Interviewer: The target is glutaredoxin: MKVEIYGIPENVHKCYGCIEAQKLLKEKGIEYVFYPVLKEAKNDLGFEYDRPRIQELAKRARQRSLAFQYPRIFVDEKLIGGYLQLKQLIGD

The starting binder is a nanobody: QVQLVESGGGLVQAGGSLRLSCTASGRTSDIEAMAWFRQAPGKERDRVSAILWFDGSTWYHDSVKGRFTISRDNAKNTVYLQMNSLKPEDTAVYYCAAAVPLIESTSGIKIYWGQGTQVTVSS

Predicted starting complex, target first:
């Protein structure tokens, strides 16, 4: 199975679903690719969204808006949702 | 195009608590993050905490972790900062900030600022 996560890296912001999804996949020995949607930036806030990455996600998700809940998780090229959907798919 | 109004500041003894509120009005649909900053006299403005608007991810400066909690009420366009175990070094003007994307740019944000609310922690 091919798993891809669009998410927020924990060194930038704390995203519970992003952390727990990665932890679950590691516990199950399932390889995955993590695509960060947020990066450190030189502005007063200290970060900014990776808009090209989010535009890619929007195309894959067939969504015109760039506003997402994170993580967004794909399994075998199909969007399954977030951490709860992953847990339902592969959790005990 | 975004207006921010802070409230909840005041004078408190060390060890005490305060809850700050910040309500956004105007063109709020584009807000991607809100944050609290603080500025003590003669010092630069420092980022205290931030919350991403849609998924609720949070960030805290190390000096406030475990004592301060940022939260949001999306229906009211309001962000809160619960400040516990306050110390004299927390004394500052606290500013609310809202970040929106620059529509005509592939990157970058516009930051709107509130007027600030004074927090004074006596020893």
């Amino acid at each position: 199975m091919k798993v891809e996560i669009y998410g927020i890296p924990e060194n930038v912001h704390k995203c519970y679903g992003c952390i727990e999804a990665q932890k679950l996949l590691k516990e199950k020995g399932i390889e995955y690719v993590f695509y960060p949607v947020l990066k450190e930036a030189k502005n007063d806030l200290g970060f900014e969204y990776d808009r090209p990455r989010i535009q890619e996600l929007a195309k894959r998700a067939r969504q015109r808006s760039l506003a997402f809940q994170y993580p967004r998780i794909f399994v075998d090229e199909k969007l399954i949702g977030g951490y709860l959907q992953l847990k339902q798919l592969i959790g005990d | 195009q975004v207006q921010l109004v802070e409230s909840g500041g005041g004078l408190v003894q060390a060890g005490g608590s305060l809850r700050l509120s910040c309500t956004a009005s105007g063109r709020t649909s584009d807000i991607e993050a809100m944050a609290w900053f603080r500025q003590a006299p003669g010092k630069e403005r420092d980022r205290v905490s931030a919350i991403l608007w849609f998924d609720g991810s949070t960030w805290y400066h190390d000096s406030v972790k475990g004592r301060f909690t940022i939260s949001r009420d999306n229906a009211k366009n309001t962000v809160y900062l619960q400040m516990n175990s306050l110390k004299p070094e927390d004394t500052a003007v606290y500013y609310c900030a809202a970040a929106v994307p620059l529509i005509e740019s592939t990157s970058g944000i516009k930051i709107y600022w509130g007027q600030g609310t004074q927090v004074t922690v006596s020893s």

Where do they meet?

Designer: Numbering each chain sequentially, the site covers the target's Leu38 to Arg51 stretch and loops bearing Ile8, Val12 to Cys15, and Ala67 to Tyr70. Every structure and binding verdict here is computed, not measured. Each candidate is compared with the reference, the best design so far.

Interviewer: The binder's Ser57, in CDR2, hydrogen-bonds with the target's His13 and Lys14 and rests against Cys15. Does S57R weaken the interaction?

Designer: Yes, the predicted interaction is far weaker, with no reliable placement. A long, charged side chain may disturb that close approach in this particular design.

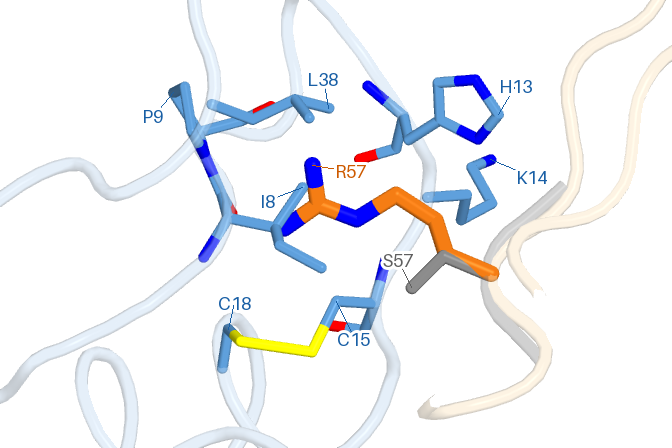
S57R overlaid on the reference pose near the target's His13, Lys14 and Cys15, with the old side chain gray, the new one orange and target residues blue. Only one of the repeated predictions is pictured each time, with dashes for its possible hydrogen bonds; the text follows the consensus of the predictions, so the two can differ.

Interviewer: Leu52, also in CDR2, nestles among the target's Ile8, His13, Leu38, Phe47 and Tyr49. What is the impact of L52Y?

Designer: Predicted binding strength drops sharply, and the pose is uncertain. This largely hydrophobic pocket probably lacks room for a ring and its hydroxyl.

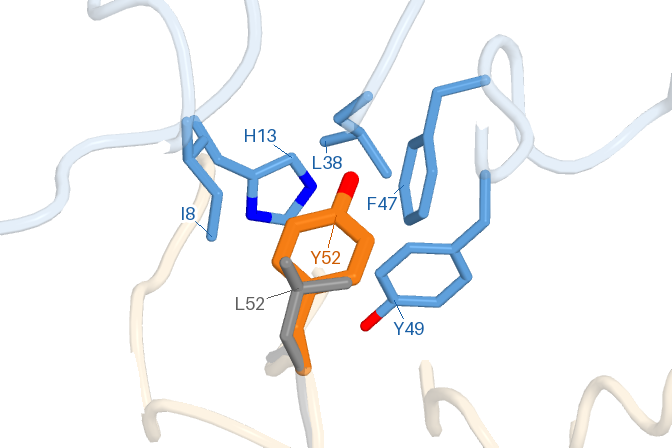
L52Y overlaid on the reference pose among the target's Ile8, His13, Leu38, Phe47 and Tyr49.

Interviewer: Pro101, in CDR3, lies against the target's Arg51. Is binding impaired by P101W?

Designer: Yes, it is predicted to suffer, and no dependable pose emerges. Tryptophan can stack with arginine, but proline's restraint on the loop may matter more.

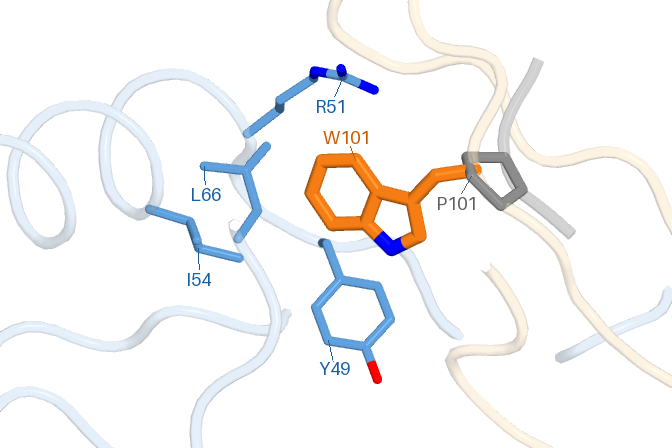
P101W near the target's Tyr49 and Arg51.

Interviewer: Back to Ser57, beside the target's His13 to Cys15. Would S57I bind better or worse?

Designer: Worse, by prediction, with its placement unresolved. Isoleucine removes the hydroxyl and adds a branch near the backbone, which may hinder hydrogen bonding.

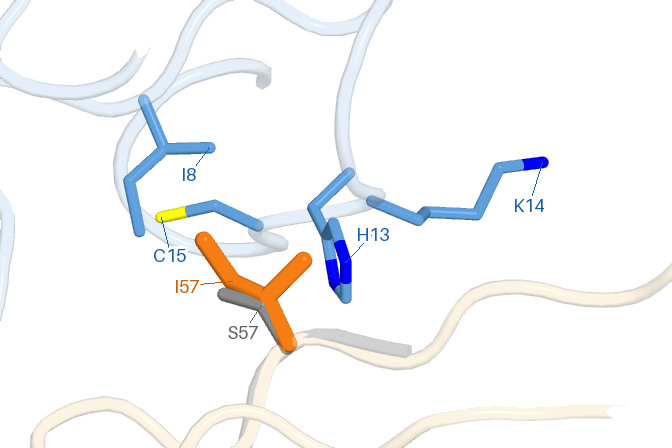
S57I overlaid on the reference pose by the target's His13, Lys14 and Cys15.

Interviewer: Glu32, in CDR1, leans on the target's Tyr49. Would E32L make a stronger or weaker binder?

Designer: Much weaker, the prediction says, without a settled pose. Leucine could plausibly cover a tyrosine, so the lost negative charge may be the problem.

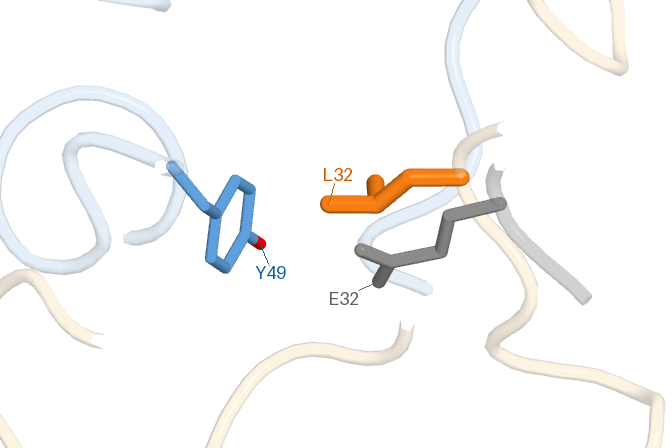
E32L beside the target's Tyr49.

Interviewer: Ala35, in CDR1, just grazes the target's Leu45. Does the A35Y variant bind less or more avidly?

Designer: It is expected to bind far less avidly, and cannot be placed with confidence. The gap there is probably too narrow for tyrosine.

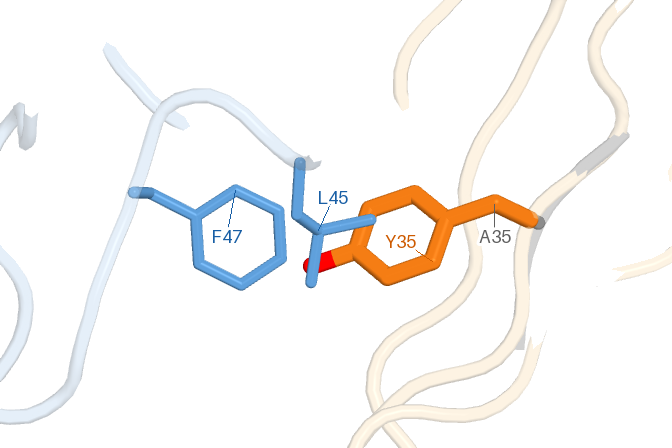
A35Y overlaid on the reference pose near the target's Leu45 and Phe47.

Interviewer: Phe54, in CDR2, touches the target's Ala67 and bonds through its backbone to Gln69, while Thr106, in CDR3, brushes Arg51. Does F54I/T106I weaken the interaction?

Designer: Yes, greatly in the prediction, which leaves the pose doubtful. Isoleucine might distort either loop, but neither swap can be blamed individually.

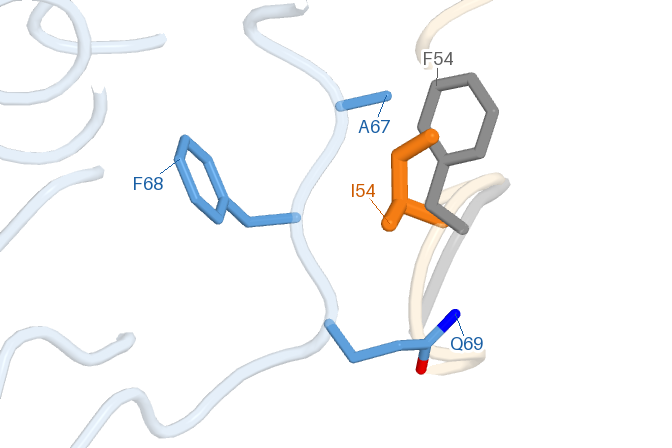
F54I near the target's Ala67, Phe68 and Gln69.

Interviewer: What does S57E do, replacing the serine that bonds to the target's His13 and Lys14?

Designer: Computed binding strength decreases, and the geometry is unclear. Although a lysine is nearby, serine bonds to its backbone, and glutamate may be poorly shaped for that job.

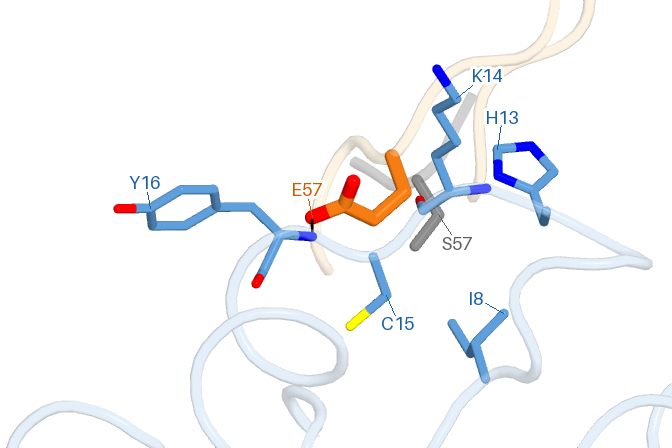
S57E by the target's His13, Lys14 and Cys15.

Interviewer: Is binding impaired by L52S, which replaces the leucine in the target's pocket around Ile8, Leu38 and Phe47?

Designer: Yes, severely, as modelled, with no trustworthy pose. Serine likely leaves a cavity. Together with the tyrosine result, this suggests a need for a medium-sized hydrophobic residue.

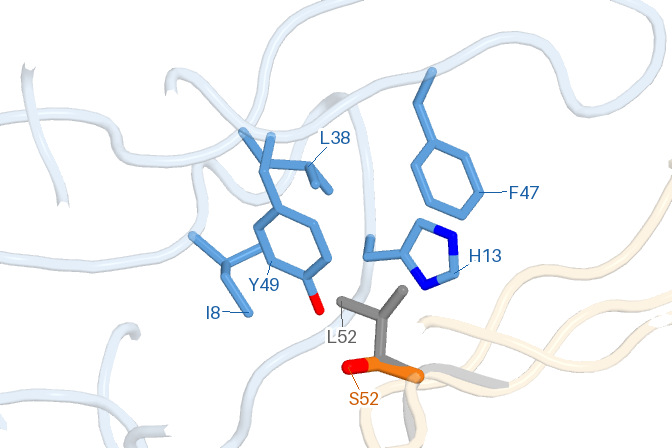
L52S overlaid on the reference pose among the target's Ile8, His13, Leu38, Phe47 and Tyr49.

Interviewer: Leu102, in CDR3, has no lasting contact with the target. Would L102P bind better or worse?

Designer: Better, by prediction, so it becomes the reference. Pro102 only skims the target's Arg51, which hardly explains the gain. A second consecutive proline may hold the loop in a useful shape.

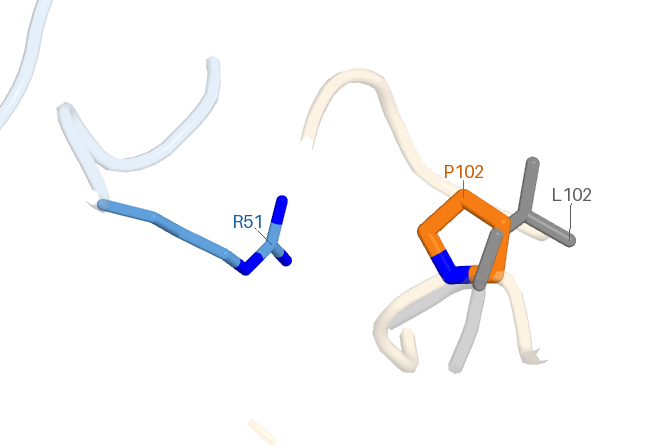
L102P near the target's Arg51.

Interviewer: Glu32 now forms a salt bridge with the target's Arg51 as well as touching Tyr49. Is E32G stronger or weaker?

Designer: Far weaker in the model, with no clear docking position. Like leucine, glycine cannot pair with arginine, which supports a role for the charge.

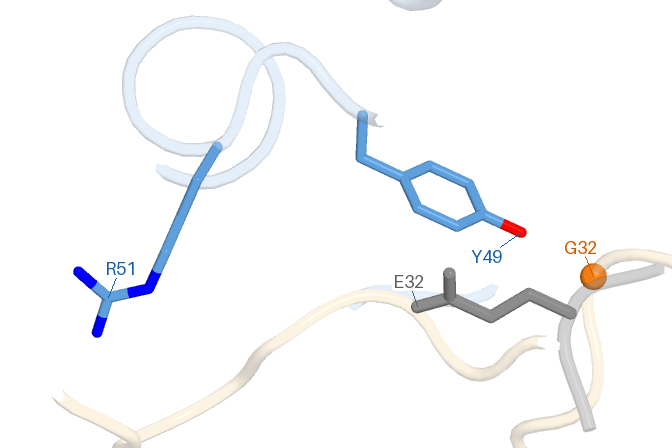
E32G near the target's Tyr49 and Arg51.

Interviewer: Ala33, in CDR1, contacts the target's Phe47, and Ile109, in CDR3, contacts Asn43. Does A33I/I109L bind less or more avidly?

Designer: Less avidly, the prediction indicates. Ile33 meets the target's Leu45 and Phe47, and Leu109 moves to Glu48. Binder Phe54 gains Tyr49, but CDR2 loses its contacts with Ile8 and Gln69. Either swap may be nudging the binder out of position.

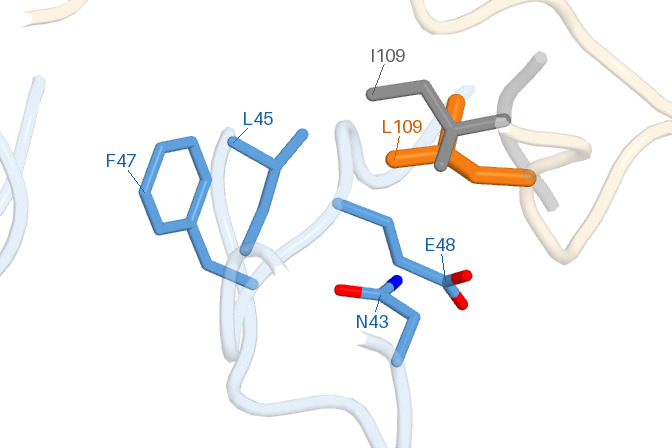
I109L near the target's Asn43, Leu45, Phe47 and Glu48.

Interviewer: Ala50, in CDR2, lightly touches the target's His13 and Phe47, and Ile109 still meets Asn43. Does A50W/I109Y weaken the interaction?

Designer: Yes, the computed loss is large, and the pose is unreliable. Tryptophan could crowd the space beside the target's Phe47, though the two effects cannot be separated.

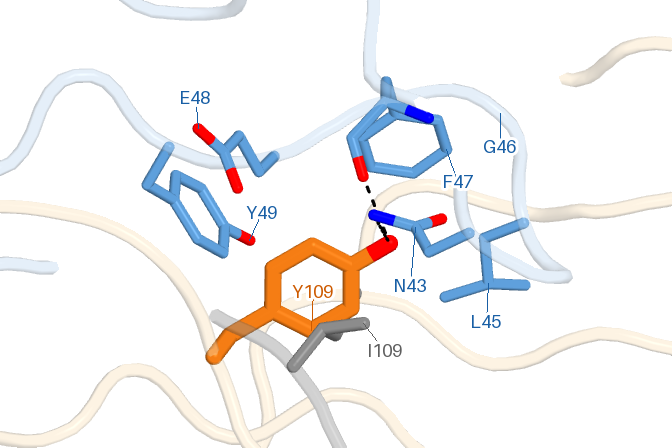
I109Y near the target's Asn43, Leu45, Phe47 and Tyr49.

Interviewer: What is the impact of P101L on the proline lying against the target's Arg51?

Designer: Predicted binding strength falls steeply, with no firm placement. Both leucine and tryptophan do poorly here, suggesting that proline's compact, rigid ring is what counts.

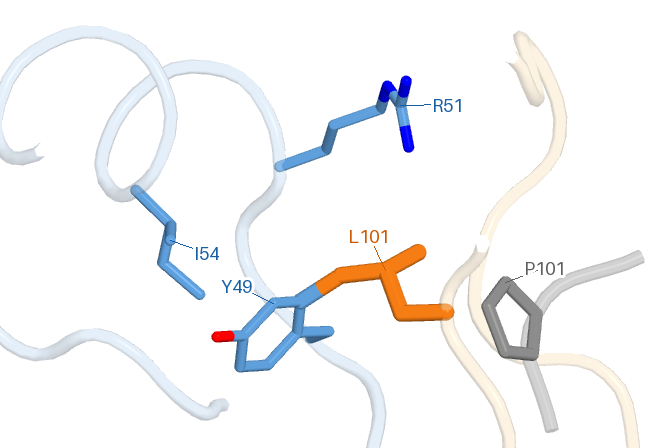
P101L near the target's Tyr49 and Arg51.

Interviewer: In the current reference, Ser57 rests against the target's Cys15. Is binding impaired by S57R now?

Designer: No, predicted binding is preserved, and the reference stays. Arg57 touches the target's Ile8, His13 and Cys15 and bonds to the Lys14 backbone. Binder Phe54 gains contacts, including Tyr49, while Ala33 and Leu52 lose some. The same swap was very costly before L102P, so its effect seems to depend on the background, for reasons the contacts don't reveal.

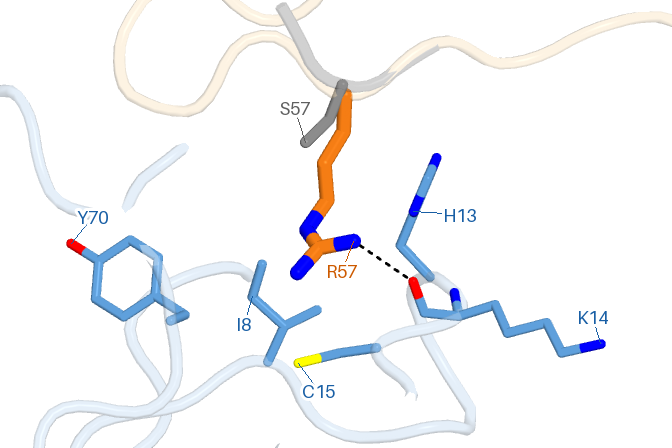
S57R, with the earlier binder overlaid on the new pose, near the target's Ile8, His13, Lys14 and Cys15.

Interviewer: Phe54 meets the target's Ala67 and Gln69, and Trp59, also in CDR2, lies against His13. Would F54N/W59R bind better or worse?

Designer: Better in the prediction, and both swaps carry forward. The new residues keep those contacts. Framework Arg47 gains hydrogen bonds to the target's Asn43 and Asp44 backbone, and Ala50 settles against Phe47, though Asp55 loses Gln69. Arginine may suit a patch with the target's acidic Glu40 nearby, but neither swap is tested alone.

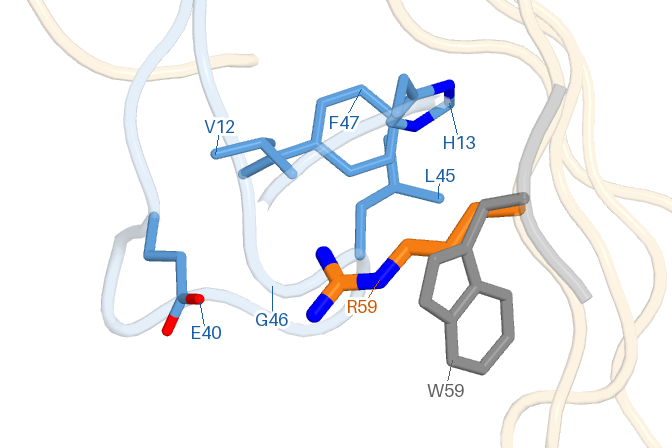
W59R near the target's Val12, His13, Glu40 and Gly46.

Interviewer: Ile109 now touches the target's Asn43 and Leu45. Is I109F stronger or weaker?

Designer: Stronger, as computed, making it the reference. Phe109 spans the target's Leu45, Phe47, Glu48 and Tyr49, and Arg59 gains a bond to the Gly46 backbone. Binder Ala33, Pro101 and Ile111 each lose a contact, but the ring's broad coverage probably outweighs that. The earlier tyrosine came with A50W, so it was no clean test of a ring here.

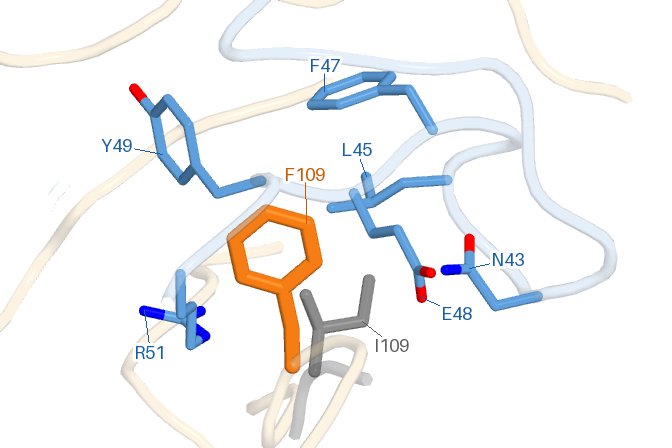
I109F near the target's Leu45, Phe47, Glu48 and Tyr49.

Interviewer: Ser107, in CDR3, has only glancing contact with the target's Glu48. Does S107A bind less or more avidly?

Designer: About equally avidly, by prediction, so serine stays. Alanine makes the same faint contact, suggesting that the hydroxyl contributes little.

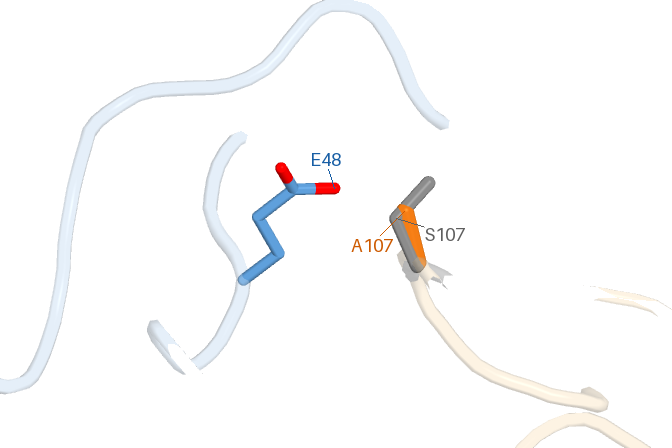
S107A beside the target's Glu48.

Interviewer: Which design comes out best overall?

Designer: The one carrying F54N/W59R/L102P/I109F, which has a confidently modelled interface and is predicted to bind far better than the start.

Its sequence is: QVQLVESGGGLVQAGGSLRLSCTASGRTSDIEAMAWFRQAPGKERDRVSAILWNDGSTRYHDSVKGRFTISRDNAKNTVYLQMNSLKPEDTAVYYCAAAVPPIESTSGFKIYWGQGTQVTVSS

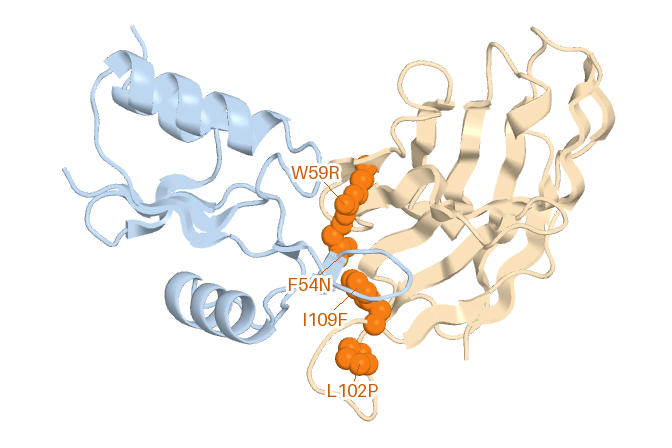
The final complex, with the target pale blue, the binder pale orange and side chains that differ from the start as orange spheres.

Interviewer: So what does this target want from a binder?

Designer: The predictions favor hydrophobic cover around the target's Phe47: leucine at binder position 52 in the pocket, and phenylalanine at 109 across Leu45 to Tyr49. Framework Phe37 and Trp113 sit against the neighbouring Asp44.

Around that core, they favor polar partners. In the best design, Glu32 pairs with the target's Arg51 and Arg59 with its Glu40. Binder Arg47, Asp55, Ser57, Thr58 and Arg59 bond to exposed target backbone. Position 54 reaches the target's Gln69 through its own backbone and needs no ring. Prolines are preferred at 101 and 102, probably to shape CDR3.

They disfavor removing the acid at 32, putting tyrosine or serine at 52, replacing Pro101, and adding bulk at 35 or possibly 50. At 57, serine is the safest choice, with arginine tolerated in only one of the two backgrounds tried.